Q: The target is the acyl-coenzyme A thioesterase THEM4 from a Marinimicrobia bacterium: MEIRDNNKCFVCGSDNERGLKLSFKVGDGKANTEFISPPHLQGYDGILHGGIISTILDEVMVKATGEKVVTVELTVKFLKPIPTGKKIIFHGRVSKVTKKIIFASSEAKDKDGNAFAIATGKYFRLDY

The starting antibody Fv, numbered sequentially along each chain, is: VH: QVQLQQWGAGLLKPSETLSLTCGVYGESLKNVVLSWVRQPPGKRLEWIGEIDVDWPPKYHPSLKSRVTISLDMSKNQFSLNLTSVTAADTAVYFCARGRFKKSNGLEPWGQGTLVTVSS VL: DIQMTQSPSFVSASVGDRVTITCRASQGIDIMVAWYQQKPGKAPKLVIYATDELKSGVPSRFSGSGSGTEFTLTISSLQPEDFATYYCQHDFLYPSFGQGTKLEIK

A: All structures and binding effects here are computed, not measured, and may be mistaken.

Q: In CDR-L3, light Asp91 forms a salt bridge with target Arg93, and light Tyr94 grazes target Gly113 and Ala115. What is the binding outcome of light Asp91Arg/Tyr94Phe?

A: A predicted reduction, so the start remains the incumbent. Light Arg91 puts a positive charge beside target Arg93, and light Phe94 makes no lasting contact. Trading attraction for repulsion probably hurts.

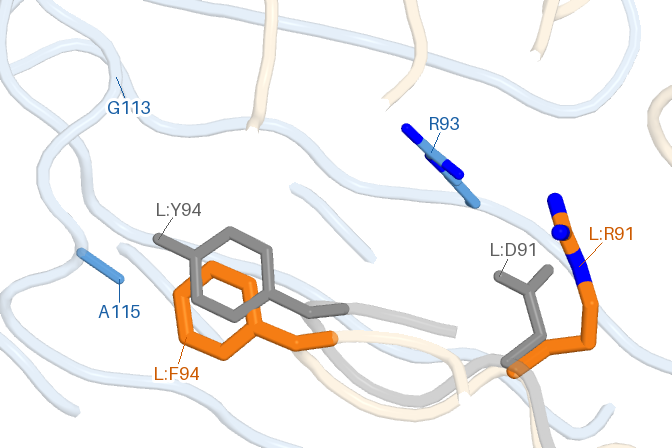
Light Asp91Arg/Tyr94Phe near target Arg93, Gly113 and Ala115, with old side chains gray, new ones orange and target residues blue. Only one of the repeated predictions is pictured each time, with dashes for its possible hydrogen bonds; some don't hold up in repeat predictions, and the text doesn't count them.

Q: Heavy Asp54 in CDR-H2 pairs with target Lys25 and Lys30, while heavy Phe100 in CDR-H3 rests against target Gly29, Lys30 and Arg93. Is heavy Asp54Gly/Phe100Trp tighter, looser or the same?

A: Much looser, as modelled. Glycine offers only a backbone hydrogen bond to target Lys25, and tryptophan touches only target Lys30. Lost salt bridges and an oversized ring could both contribute.

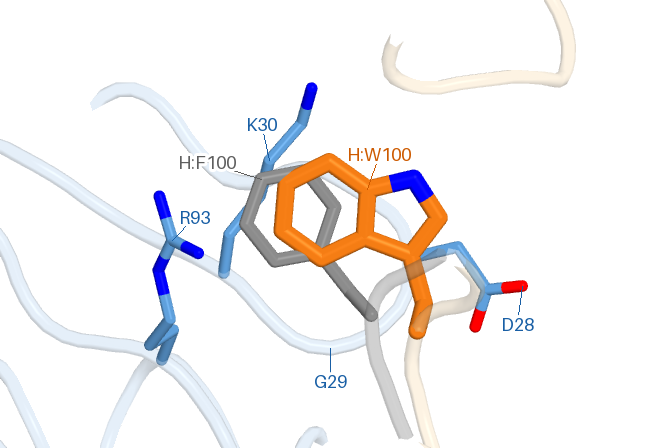
Heavy Phe100Trp near target Gly29, Lys30 and Arg93.

Q: Light Asp30 in CDR-L1 leans on target Thr120, and light Asp91 pairs with target Arg93. Is binding better or worse after light Asp30Asn/Asp91Leu?

A: Worse, the prediction says. Asparagine preserves the threonine contact, but leucine finds no steady partner, which casts suspicion on the missing salt bridge.

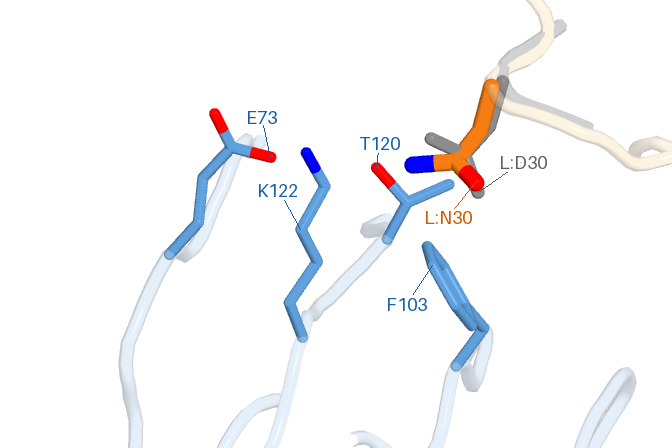
Light Asp30Asn near target Phe103, Thr120 and Lys122.

Q: Heavy Lys101 in CDR-H3 bridges to target Asp28 and contacts target Gly29 and Val94. Light Glu53 in CDR-L2 pairs with target Lys96. Which way does binding move with heavy Lys101Arg/light Glu53Asp?

A: Upward: predicted binding improves, and this becomes the incumbent. Both salt bridges survive. The arginine adds a hydrogen bond to the backbone of target Thr65, and the light Ala50 backbone gains one to target Lys96. Arginine's longer reach and extra donors may help, though neither replacement is tested alone.

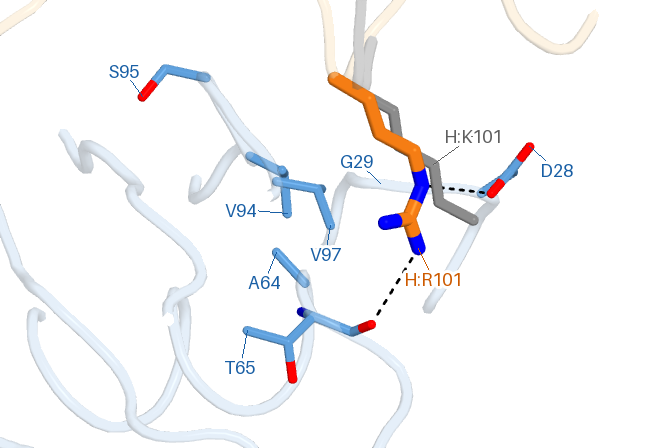
Heavy Lys101Arg near target Asp28, Thr65 and Val94.

Q: Heavy Asp52 in CDR-H2 pairs with target Lys30, and heavy Arg101 with target Asp28. Would you expect heavy Asp52Ser/Arg101Ile to help engagement?

A: No, it is expected to hinder it severely. No reliable bound arrangement emerges, so new contacts are unknown. Removing both complementary charges is a plausible cause.

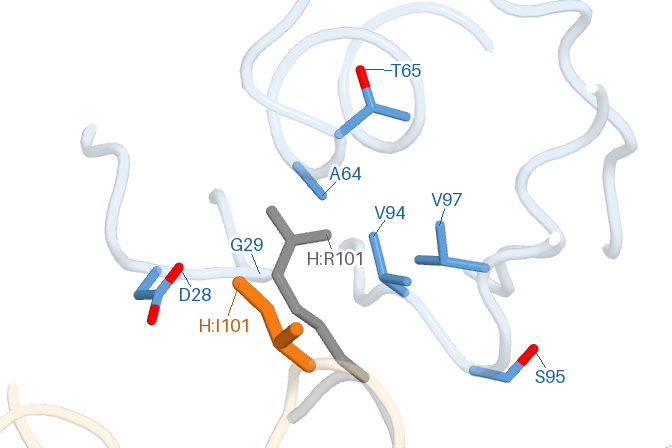
Heavy Arg101Ile near target Asp28, Thr65 and Val94.

Q: Heavy Asn31 in CDR-H1 skims target Gly27, Asp28 and Lys30, and heavy Phe100 lies against target Gly29, Lys30 and Arg93. What comes of heavy Asn31Leu/Phe100Leu?

A: A large predicted reduction. Heavy Leu31 has no stable contact, and heavy Leu100 keeps only target Lys30. A flat ring may cover this patch better than a branched chain, but either replacement could be responsible.

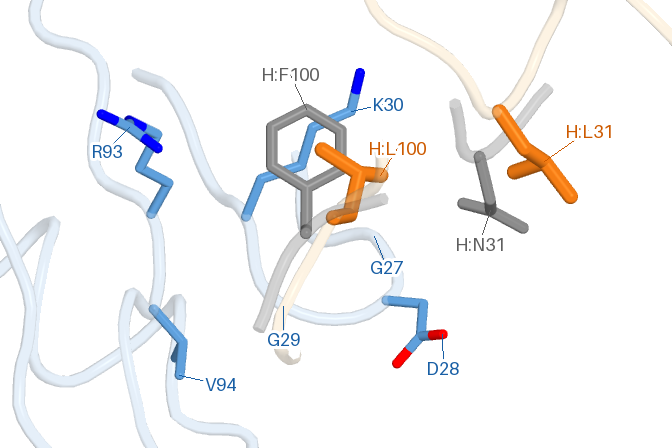
Heavy Asn31Leu/Phe100Leu near target Asp28, Lys30 and Arg93.

Q: Heavy Ser103 in CDR-H3 brushes target Ser95, while light Leu93 in CDR-L3 nestles against target Glu107, Ala115 and Ile118. What is your verdict on heavy Ser103Ala/light Leu93Ala?

A: Looser, by prediction. Heavy Ala103 makes a backbone hydrogen bond with target Ser95, but light Ala93 reaches only target Ile118, and other light-chain packing thins. Lost hydrophobic bulk seems the likelier cause.

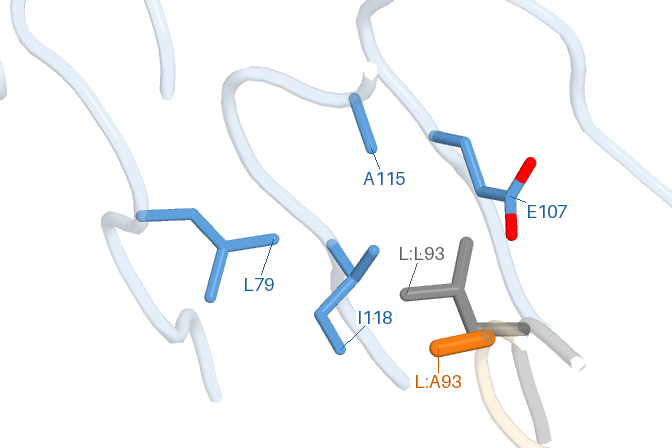
Light Leu93Ala near target Glu107, Ala115 and Ile118.

Q: Heavy Asp54 bridges to target Lys25 and Lys30, and light Asp52 in CDR-L2 to target Lys96. Does heavy Asp54Ser/light Asp52Phe bind better or worse?

A: Far worse in the prediction, with no trustworthy placement on the target. Those lysines presumably favor acidic partners, although there are no new contacts to confirm it.

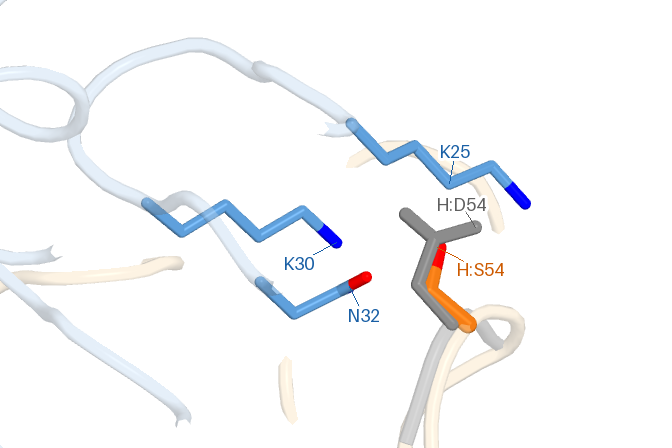
Heavy Asp54Ser, overlaid on the incumbent's pose, near target Lys25, Lys30 and Asn32.

Q: Heavy Trp55 in CDR-H2 covers target Lys30, Asn32, His91 and Gly92. Light Gln27 in CDR-L1 hydrogen-bonds to target Lys77. Which direction does heavy Trp55Asp/light Gln27Asn take binding?

A: Sharply downward, as computed. Heavy Asp55 pairs with target Lys25 and Lys30, but heavy Asp54 loses its bridge to the former, and the shorter light Asn27 hardly reaches target Lys77. Extra charge apparently cannot make up for the lost ring packing and hydrogen bonds.

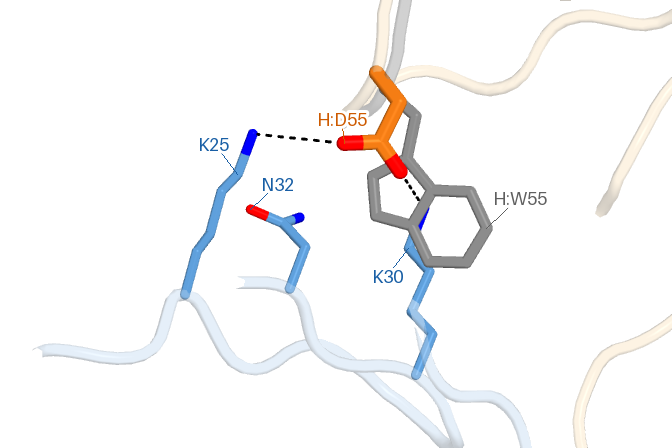
Heavy Trp55Asp near target Lys25, Lys30 and Asn32, with the incumbent overlaid on the variant's pose.

Q: Heavy Lys102 in CDR-H3 has no steady partner, while light Asp91 holds target Arg93 through a salt bridge and a backbone hydrogen bond. Should heavy Lys102Arg/light Asp91His help?

A: No, it is predicted to hinder engagement. Heavy Arg102 just grazes target Ser95, light His91 lacks any lasting contact, and heavy Arg101 loses its bond to target Thr65. Arginine, leucine and histidine at light 91 all forfeit the salt bridge, suggesting the acid matters, though each comes with another replacement.

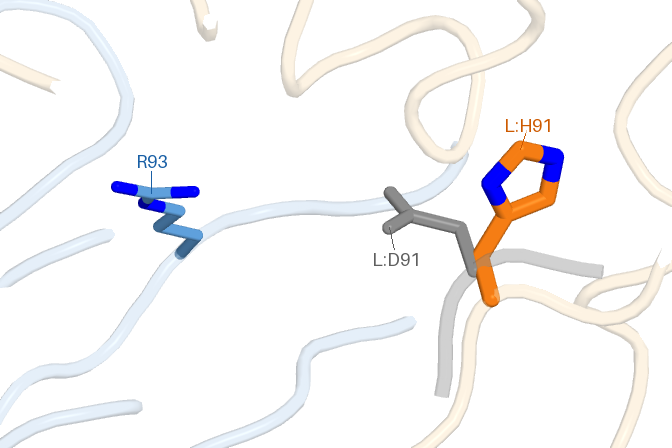
Light Asp91His beside target Arg93.

Q: Heavy Phe100 sits against target Gly29, Lys30 and Arg93, and heavy Ser103 lightly touches target Ser95. What is the outcome of heavy Phe100Tyr/Ser103Ala?

A: A predicted improvement, and both replacements join the incumbent. Tyrosine keeps the same partners, while alanine has no steady contact. A six-membered ring seems to suit this patch, but the contacts do not explain the gain.

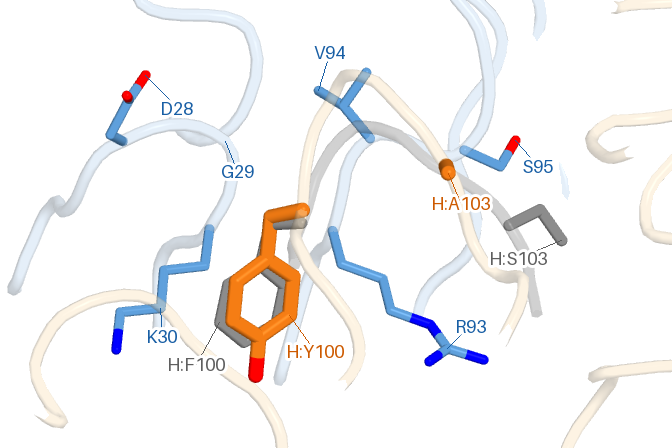
Heavy Phe100Tyr/Ser103Ala near target Gly29, Lys30, Arg93 and Ser95.

Q: Heavy Asp52 pairs with target Lys30, and light Met32 in CDR-L1 lies against target Ser95 and Ser105. Is heavy Asp52Glu/light Met32Glu tighter, looser or the same?

A: Much looser, by prediction, and without a dependable bound structure. The longer acid at heavy 52 might fit poorly, or burying a charge at light 32 might be costly.

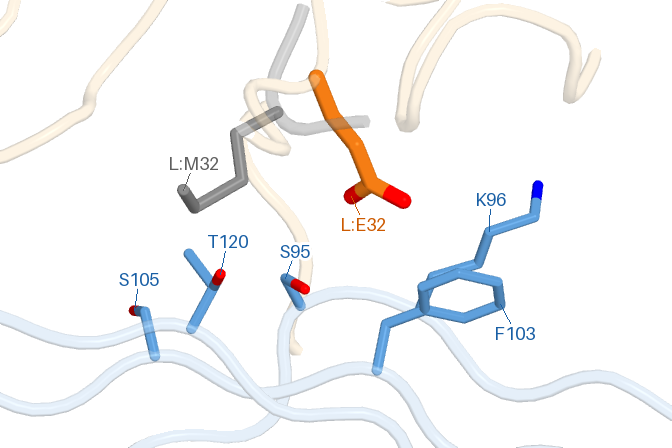
Light Met32Glu, overlaid on the incumbent's pose, near target Ser95, Phe103 and Ser105.

Q: Heavy Lys102 still lacks a stable contact, and light Asp30 rests on target Thr120. Is binding better or worse after heavy Lys102Gln/light Asp30Leu?

A: Far worse, as modelled. The binder's placement is uncertain in this round, so contacts cannot explain the drop. Light 30 may prefer a small polar side chain.

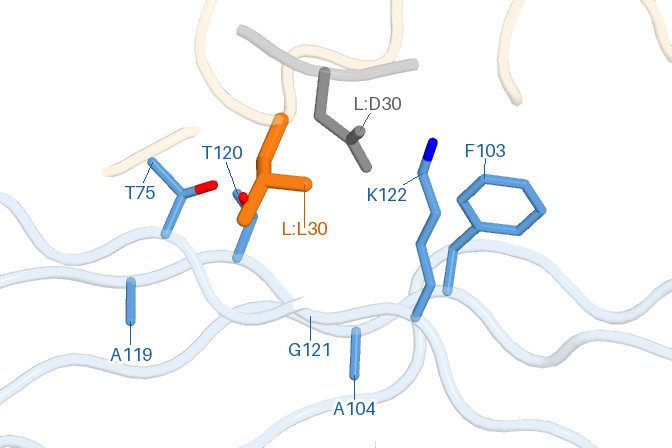
Light Asp30Leu, overlaid on the incumbent's pose, near target Phe103, Thr120 and Lys122.

Q: Light Asp30 touches target Thr120, while light Ala50 in CDR-L2 meets target Lys96 through packing and a backbone hydrogen bond. Where does binding go with light Asp30Tyr/Ala50Gln?

A: Steeply downward in the prediction, with no convincing complex. Both replacements add bulk where small residues already meet the target, so crowding is one possibility.

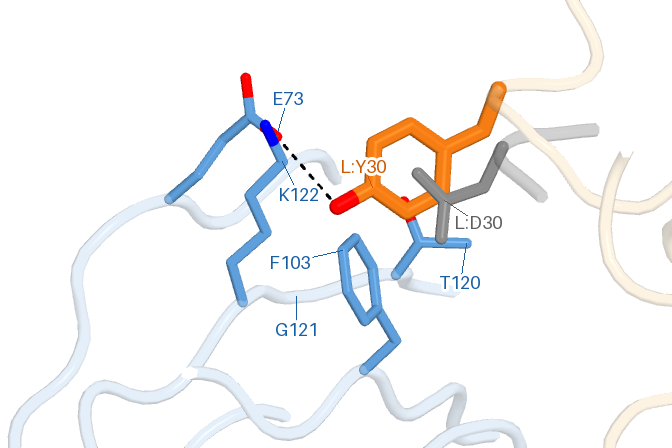
Light Asp30Tyr near target Phe103, Thr120 and Lys122.

Q: Heavy Asn31 now rests against target Asp28 and hydrogen-bonds to its backbone. Heavy Asn104 in CDR-H3 skims target Ser95. Would you expect heavy Asn31Ser/Asn104Asp to help?

A: No, predicted engagement suffers greatly. Heavy Ser31 loses hold of the target, heavy Asp104 only brushes target Arg93, and some packing disappears elsewhere. Serine may be too short for that hydrogen bond, and the new charge may also disturb CDR-H3.

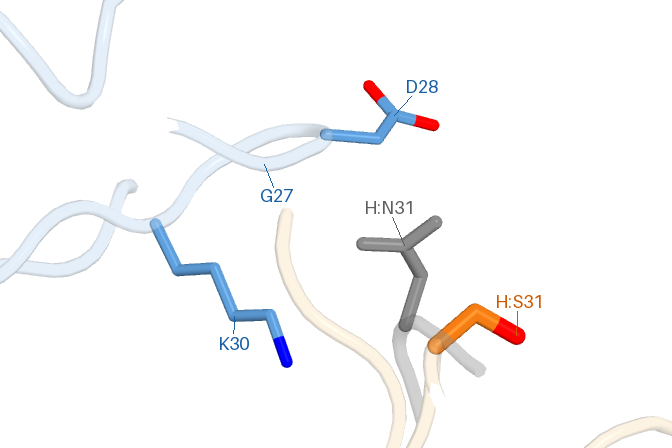
Heavy Asn31Ser near target Gly27, Asp28 and Lys30.

Q: Which design comes out best overall?

A: The one carrying heavy Phe100Tyr/Lys101Arg/Ser103Ala and light Glu53Asp. It is predicted to bind better than the start, with a confidently modelled interface.

Its sequence is: VH: QVQLQQWGAGLLKPSETLSLTCGVYGESLKNVVLSWVRQPPGKRLEWIGEIDVDWPPKYHPSLKSRVTISLDMSKNQFSLNLTSVTAADTAVYFCARGRYRKANGLEPWGQGTLVTVSS VL: DIQMTQSPSFVSASVGDRVTITCRASQGIDIMVAWYQQKPGKAPKLVIYATDDLKSGVPSRFSGSGSGTEFTLTISSLQPEDFATYYCQHDFLYPSFGQGTKLEIK

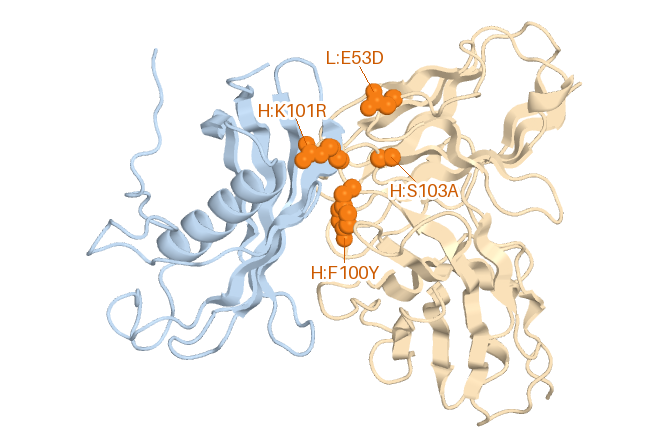
The final complex, with the target pale blue, the binder pale orange and side chains that differ from the start as orange spheres.

Q: What does this target want from a binder?

A: The predictions favor matched charges: aspartates at heavy 52 and 54 for target Lys30 and Lys25, acids at light 52 and 53 for target Lys96, and light Asp91 for target Arg93. Heavy Arg101 supplies the opposite charge for target Asp28 and also reaches the target's backbone.

For packing, they favor a six-membered aromatic ring at heavy 100, tryptophan at heavy 55, and light Phe92 and Leu93 over target Ile118. Heavy Asn31 adds a hydrogen bond to the target's backbone.

They disfavor removing those salt bridges, shrinking the large packing residues, adding bulk at light 30 or 50, and placing an acid at light 32. Because every round pairs two replacements, each single-position preference remains an inference.